# Nanobody replacements against a YukD family protein

The target was a YukD family type VII secretion protein from Faecalibacterium sp. An77, or possibly one domain of it.

Target sequence: MDKILVTFEVPSLALRFDAWVPGFMTPEQLRPLLFSLLKGLTNDAYAPSGEEVFCRKDDSRLLPLTVSLRDMQVENGDHLLMF

Starting nanobody (both chains numbered sequentially): QVQLQESGGGLVQAGGSLRLSCAASGTINSKYYMGWYRQAPGKEREFVAAILRNGDTYYADSVKGRFTISRDNAKNTVYLQMNSLKPEDTAVYYCAVQKLVSLSEGDYEYWGQGTQVTVSS

In silico complex, binder last:
Amino acid sequence: MDKILVTFEVPSLALRFDAWVPGFMTPEQLRPLLFSLLKGLTNDAYAPSGEEVFCRKDDSRLLPLTVSLRDMQVENGDHLLMF
Amino acid sequence: QVQLQESGGGLVQAGGSLRLSCAASGTINSKYYMGWYRQAPGKEREFVAAILRNGDTYYADSVKGRFTISRDNAKNTVYLQMNSLKPEDTAVYYCAVQKLVSLSEGDYEYWGQGTQVTVSS
């Protein structure tokens, strides 16, 4: 299976949701997909800056924007915060 | 709904080449990507290659440099050019259309019926 089940948390919106994402994608590539998803979930209230970053919730480590989720060893059930 | 039809499989000697085609019926928007997977007997289905609507391509390590995925936007068709084939590439190859990001288990994926590729030693 090439997809990873990740829990995304967006503290600014008090939102938490699970999503299946391709392991070959980088955070940089995921941002526009998540922006589109969040606009739908918030009835277009979400206004992305375009500079959002991701952290692992467990250790607060920032994810490099250009490294794939699989190469960063993101696994099923992991929690990522988006700021 | 999307229906997928693979073609181009067959028997080939090691070192040879094949080109698989996958024609999609229906509308595929930017939230979906097309790709190829394969399944050898007794093994799990594995990722081979994917192409996004913007043209970005991705490959499994085992096929990098030998396989090339491409798309004809006008025909809604994806191709897999397979060069330097090895016996280990023997499998049923499946075309798929999948959501890039999906929120629930119920989000659908579309799969073709598969085409057999057999590489003799």

All structures and binding effects below were predicted by computer, not measured in a laboratory.

## CDR1 and CDR2 at the target's Phe24

The first design combined Tyr33Ile in CDR1 with Tyr58Leu in CDR2 and was predicted to be harmful. Both tyrosines had rested against the target's loop residue Phe24, and Tyr58 had also hydrogen-bonded to its Gln29. The variant had no reliable pose. Losing two aromatic rings and a hydrogen bond may explain that, but neither replacement could be blamed individually. The starting sequence remained the incumbent, meaning the best design so far.

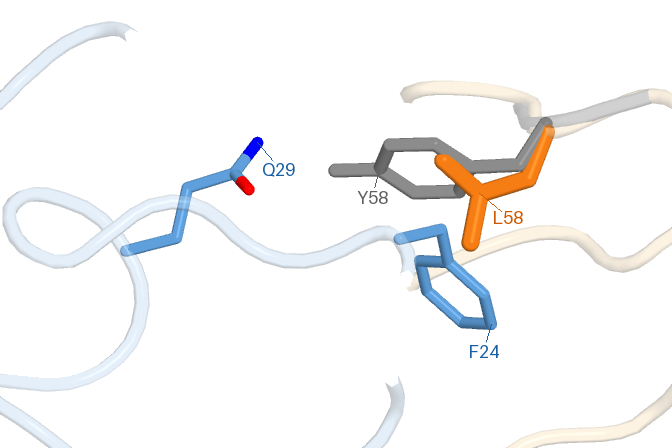
Tyr58Leu is overlaid on the earlier pose near the target's Phe24 and Gln29, with the old side chain gray, the new one orange and target residues blue. The close-ups each come from a single predicted structure, whose polar contacts are dashed; the text goes by what most predictions agree on, which may be fewer bonds.

Leu52Trp, in CDR2, was also predicted to be harmful and was dropped. Leucine had touched the target's Phe24, whereas the tryptophan version could not be placed with confidence. The large indole may have been awkward to accommodate beside that loop.

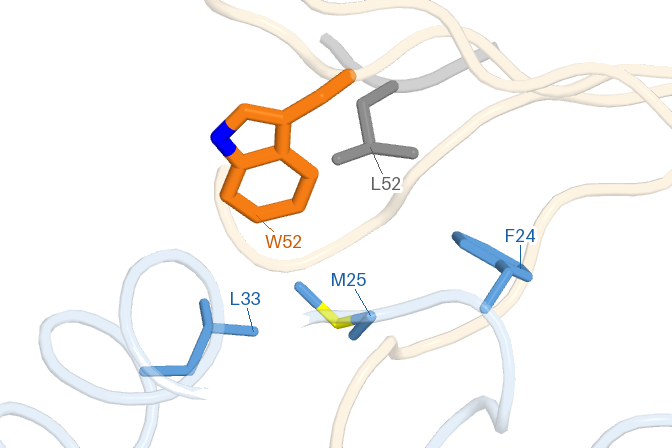
Leu52Trp is shown with the target's Phe24, Met25 and Leu33.

## Position 50 and the hydrophobic stretch of CDR3

Ala50Pro in CDR2 and Leu100Ile in CDR3 were together predicted to be helpful, and this design became the incumbent. Proline kept alanine's contact with the target's Phe24, although the binder's framework Phe47 lost its own. Leu100 had packed against the target's helical Leu33, while isoleucine reached Pro22 and Met25 as well. Its branching close to the backbone may have suited this nonpolar patch, but the gain belonged to the pair.

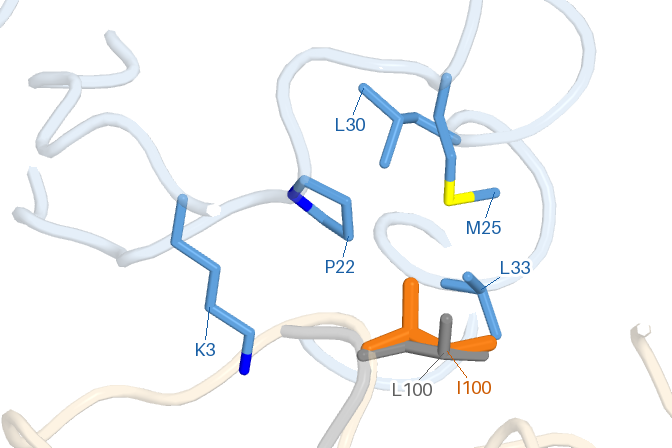
Leu100Ile is shown among the target's Lys3, Pro22, Met25, Leu30 and Leu33.

Leu103Phe, further along CDR3, was predicted to be harmless, with no real gain, so leucine stayed. It had contacted the target's Ala19 on a strand and Leu37 on a helix, and phenylalanine kept only Leu37. The site apparently tolerated either hydrophobic shape.

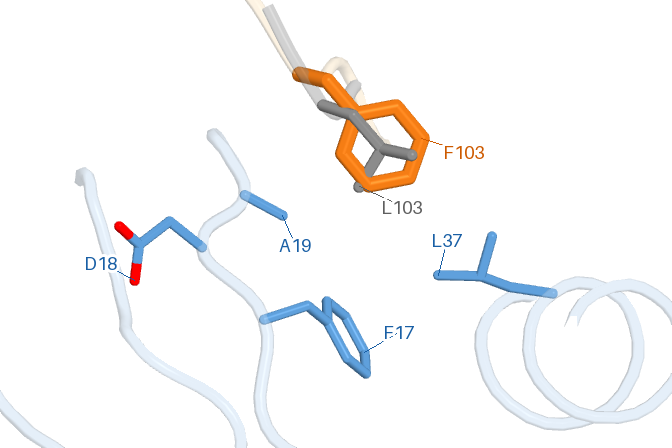
Leu103Phe is shown near the target's Phe17, Asp18, Ala19 and Leu37.

The prediction for Val101Lys in CDR3 was severely harmful, and it was discarded. Valine had nestled against the target's Val21 and Leu33, and no dependable pose emerged with lysine. Burying a charge between nonpolar side chains costs it its water shell, a likely reason for the loss.

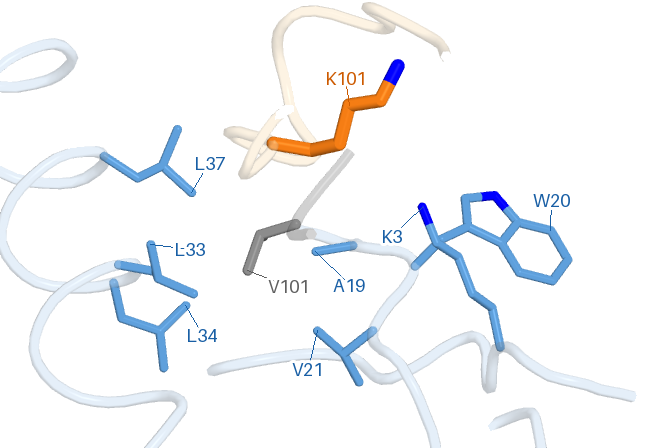
Val101Lys is overlaid on the earlier pose among the target's Lys3, Ala19, Trp20, Val21, Leu33, Leu34 and Leu37.

## Around the target's Pro22, Phe24 and Gln29

Pairing Leu52Val with Ser104Gln in CDR3 was predicted to be harmless, and the incumbent stood. By then Leu52 only grazed the target's Met25, and valine grazed both Phe24 and Met25. Serine and glutamine at 104 each just brushed the target's Trp20. Such marginal contacts probably left little to lose. The binder's Tyr58 also lost its packing and hydrogen bond with the target's Gln29, at no evident net cost.

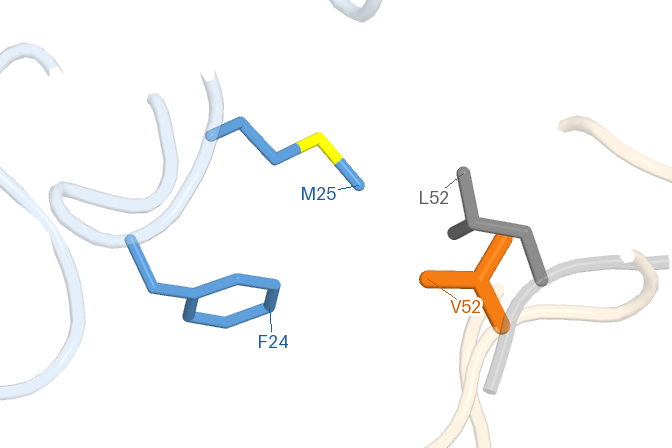
Leu52Val is shown beside the target's Phe24 and Met25.

Tyr58His came out as harmless in the prediction but offered no advantage, so tyrosine was retained. Histidine still lay against the target's Phe24 while giving up tyrosine's packing and hydrogen bond with Gln29. This suggested that the hydrogen bond was dispensable here, with a ring still covering Phe24.

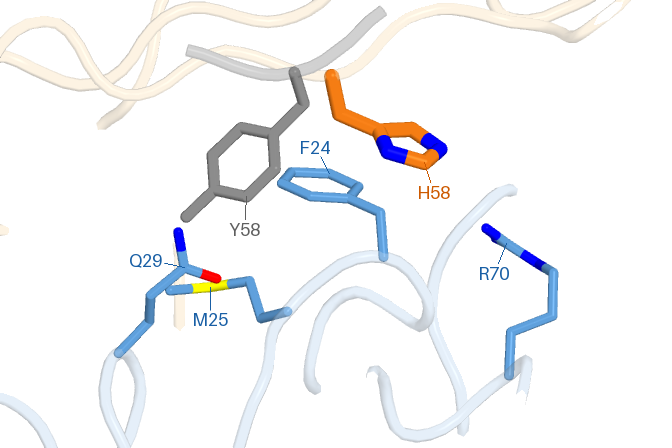
Tyr58His is shown with the target's Phe24, Met25, Gln29 and Arg70.

Tyr33Pro with Ile100Gly was predicted to be very harmful and went no further. Tyr33 had covered the target's Pro22 and Phe24, and Ile100 its Pro22, Met25 and Leu33. The variant yielded no trustworthy pose. Glycine has no side chain to pack, and proline removes a broad ring while constraining the backbone, so either could have been responsible.

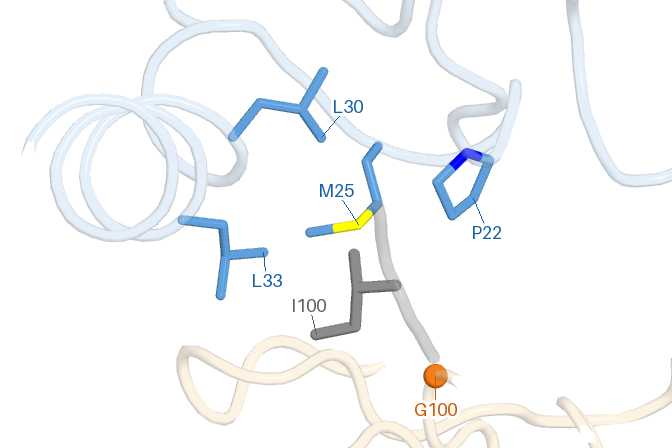
Ile100Gly is overlaid on the earlier pose near the target's Pro22, Met25, Leu30 and Leu33.

## The flanks of CDR3

Ser104Arg was predicted to be helpful and was carried forward. Arginine, like serine, made only glancing contact with the target's Trp20, so the contacts did not explain the gain.

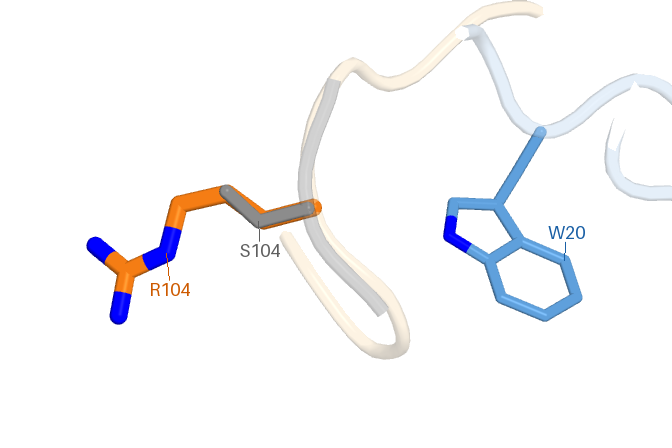
Ser104Arg is shown beside the target's Trp20.

Asp107Glu, predicted to be helpful too, gave the next incumbent. It lengthened the side chain by one carbon while keeping the charge, and neither residue held a steady contact with the target. Any benefit was presumably indirect, perhaps through the shape of CDR3.

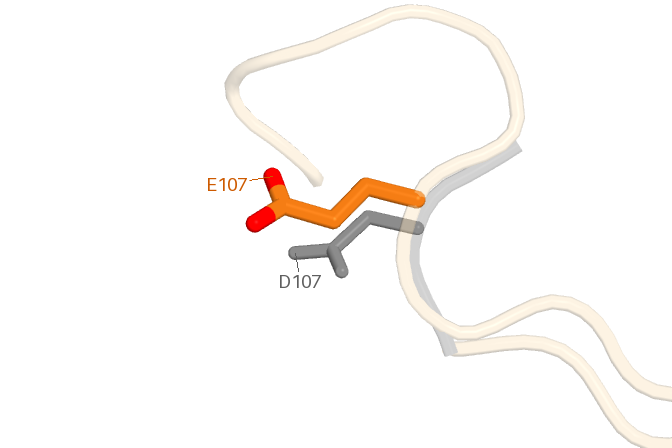
Asp107Glu is shown with no target residue close enough to draw.

For Gln98Lys with Tyr108Gly, the predicted effect was helpful, and both entered the incumbent. Gln98 had lacked a steady target partner, whereas lysine formed a salt bridge with the target's Asp2, near the N terminus. Position 108 had no lasting contact before or after, and the binder's Lys31 lost a hydrogen bond to the target's Ser36. The new charge pair was a plausible source of the gain, though it was never tested apart from the glycine.

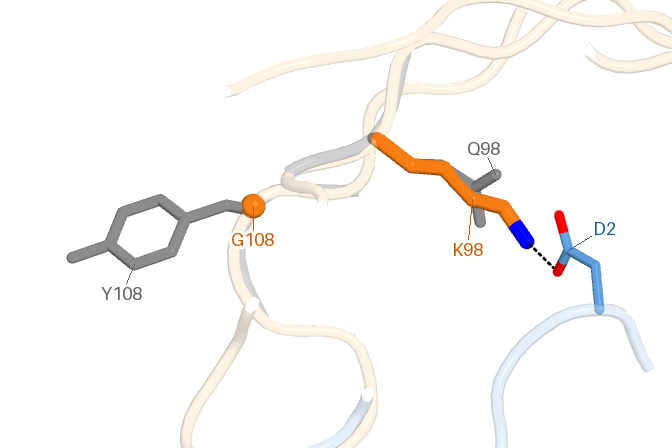
Gln98Lys and Tyr108Gly are shown with the target's Asp2.

## The target's Phe24 loop and Trp20 strand

Reverting position 50 alone, with Pro50Ala, was predicted to be strongly harmful, so proline stayed. The pose shifted, and alanine met the target's Trp20 where proline had met Phe24. The binder's Lys31, Tyr33 and Asp56 lost their contacts with the target's Leu33, Pro22 and Gln29, respectively. Proline's rigid ring may have helped hold the surrounding binder surface in place.

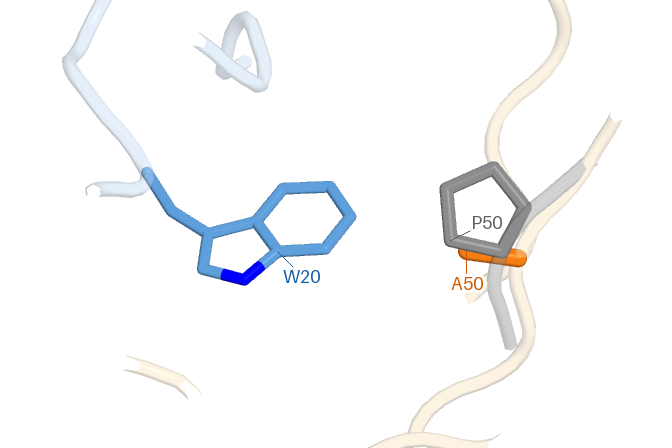
Pro50Ala is shown near the target's Trp20, with the old binder overlaid on the new pose.

A design carrying Tyr58Phe and Glu105Gln was predicted to be highly harmful and was set aside. Tyr58 had packed against the target's Phe24 and hydrogen-bonded to Gln29, while Glu105 in CDR3 had leaned on its Trp20. No convincing pose remained. One replacement removed a hydroxyl and the other a charge. Since histidine had earlier done without the Gln29 bond, suspicion fell somewhat more on position 105, without isolating it.

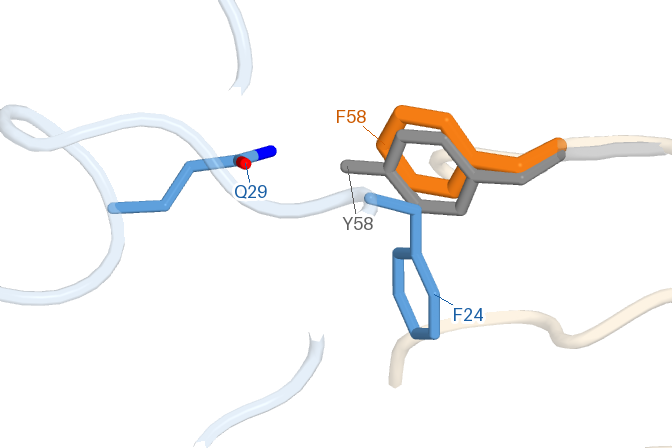
Tyr58Phe is overlaid on the earlier pose beside the target's Phe24 and Gln29.

Lys31Leu in CDR1, combined with Pro50Ala, was predicted to be very harmful, leaving the incumbent unchanged. Lysine had packed against the target's Leu33, which the shorter leucine scarcely reached. Alanine kept the contact with the target's Phe24 and the binder's Phe47 regained one there, but Tyr33 lost the target's Pro22. Because Pro50Ala had fared so poorly alone, leucine's share was unclear.

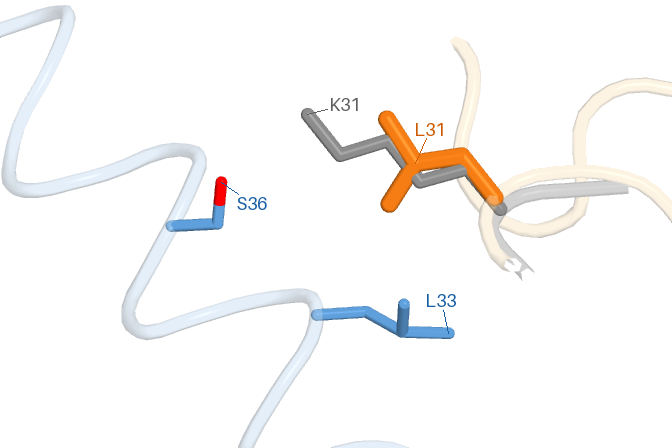
Lys31Leu is shown near the target's Leu33 and Ser36.

Leu52Trp with Asp56Ser, both in CDR2, gave a harmful prediction and was not kept. Leucine had packed only against the target's Met25, while tryptophan spread across Phe24, Met25 and Gln29. Serine lost aspartate's hydrogen bond to Gln29. That loss, the indole's bulk, or both may have outweighed the added packing.

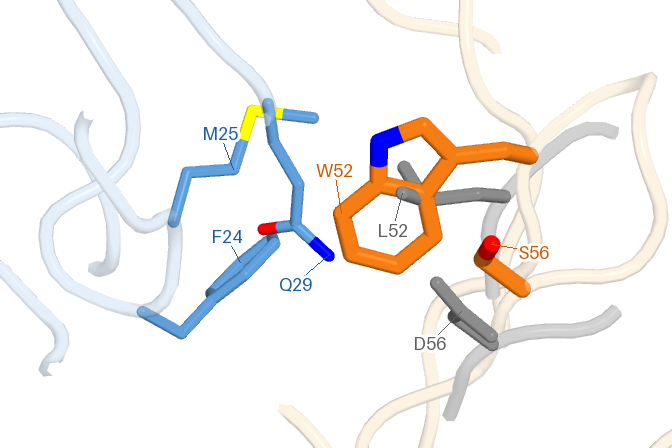
Leu52Trp and Asp56Ser are shown with the target's Phe24, Met25 and Gln29.

Pro50Ala alongside Thr57Ala was predicted to be harmful, and the incumbent held. Position 57 in CDR2 had no steady target contact in either form. Alanine at 50 still touched the target's Phe24, now joined by the binder's Phe47, but Ile100 lost a backbone hydrogen bond to the target's Lys3. This fitted the idea that proline supported contacts beyond its own, though it did not explain why the penalty was milder than for Pro50Ala alone.

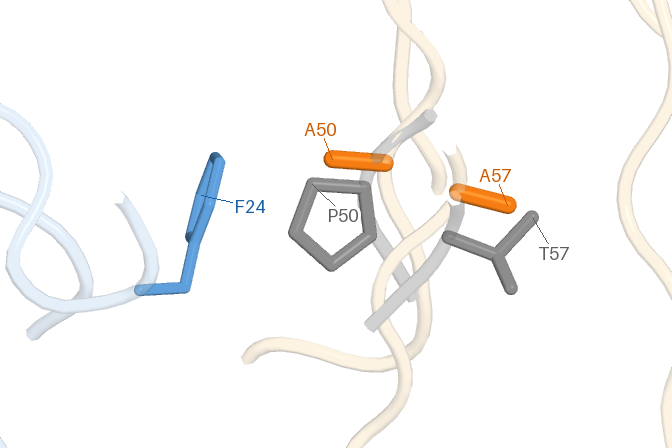
Pro50Ala and Thr57Ala are shown with the target's Phe24.

Glu105Val on its own was predicted to be severely harmful and was rejected. Glutamate had lain against the target's Trp20, and with valine the binder could not be positioned reliably. Both valine and the earlier glutamine lacked the negative charge, which may therefore have mattered, although the contacts showed no salt bridge to account for it.

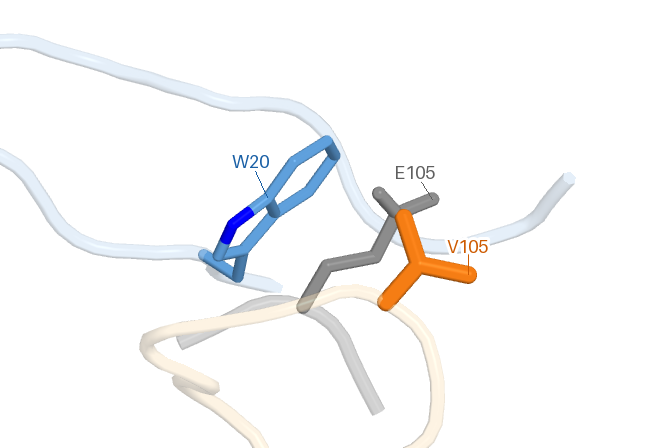
Glu105Val is overlaid on the earlier pose beside the target's Trp20.

Tyr58His with Ile100Leu was predicted to be harmful and was not adopted. Histidine kept the contact with the target's Phe24 and hydrogen-bonded to its Arg70 instead of Gln29, while the binder's Lys31 regained its bond to the target's Ser36. Leucine retained the target's Met25 and Leu33 but lost isoleucine's packing on Pro22 and backbone hydrogen bond to Lys3. Tyr58His had been neutral in an earlier background, so the leucine was the likelier cause.

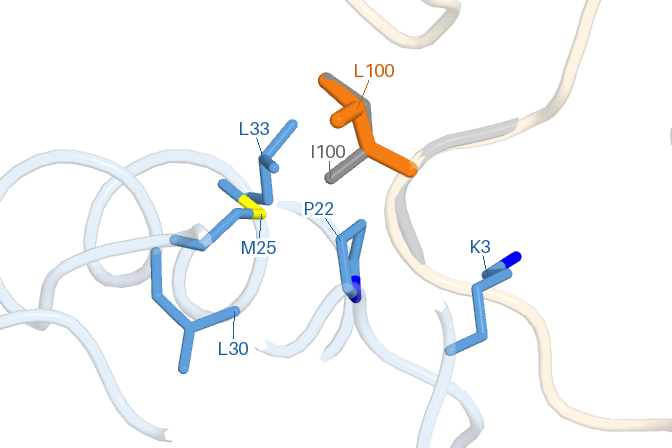
Ile100Leu is shown among the target's Lys3, Pro22, Met25, Leu30 and Leu33.

## The whole interface

The best design carried Ala50Pro, Gln98Lys, Leu100Ile, Ser104Arg, Asp107Glu and Tyr108Gly. It was predicted to be far better than the start, and its interface was modelled with confidence.

Final sequence: QVQLQESGGGLVQAGGSLRLSCAASGTINSKYYMGWYRQAPGKEREFVAPILRNGDTYYADSVKGRFTISRDNAKNTVYLQMNSLKPEDTAVYYCAVKKIVSLREGEGEYWGQGTQVTVSS

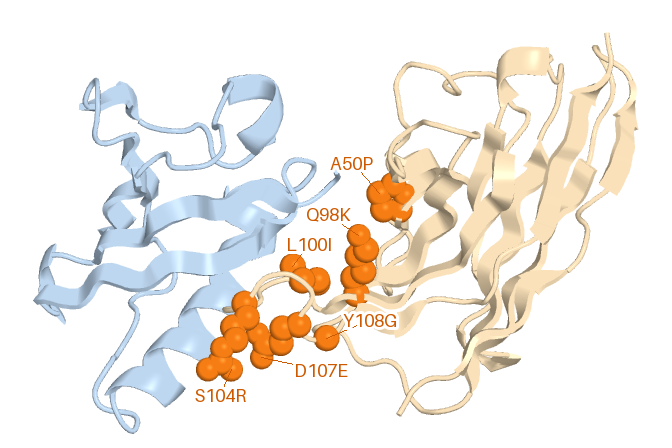
The final complex is shown with the target pale blue, the binder pale orange and side chains that differ from the start as orange spheres.

The predictions favored a hydrophobic CDR3 core, with Ile100, Val101 and leucine or phenylalanine at 103 covering the target's Val21, Pro22, Met25, Leu33 and Leu37. Backbone hydrogen bonds from binder positions 99 and 100 to the target's Lys3, and from 102 to its Trp20, accompanied that packing. Around the target's Phe24, they favored Pro50, Tyr33 and tyrosine or histidine at 58, with a modest aliphatic side chain at 52.

Among the binder's polar residues, the predictions favored Glu105 against the target's Trp20 and Lys98 opposite its Asp2, the latter tested only with Gly108. Arg104 and Glu107 were preferred for reasons the contacts left open. The changes to avoid, on these predictions, were lysine at 101, tryptophan at 52, a return to alanine at 50, valine at 105, and stripping the large side chains from 33 and 100 together.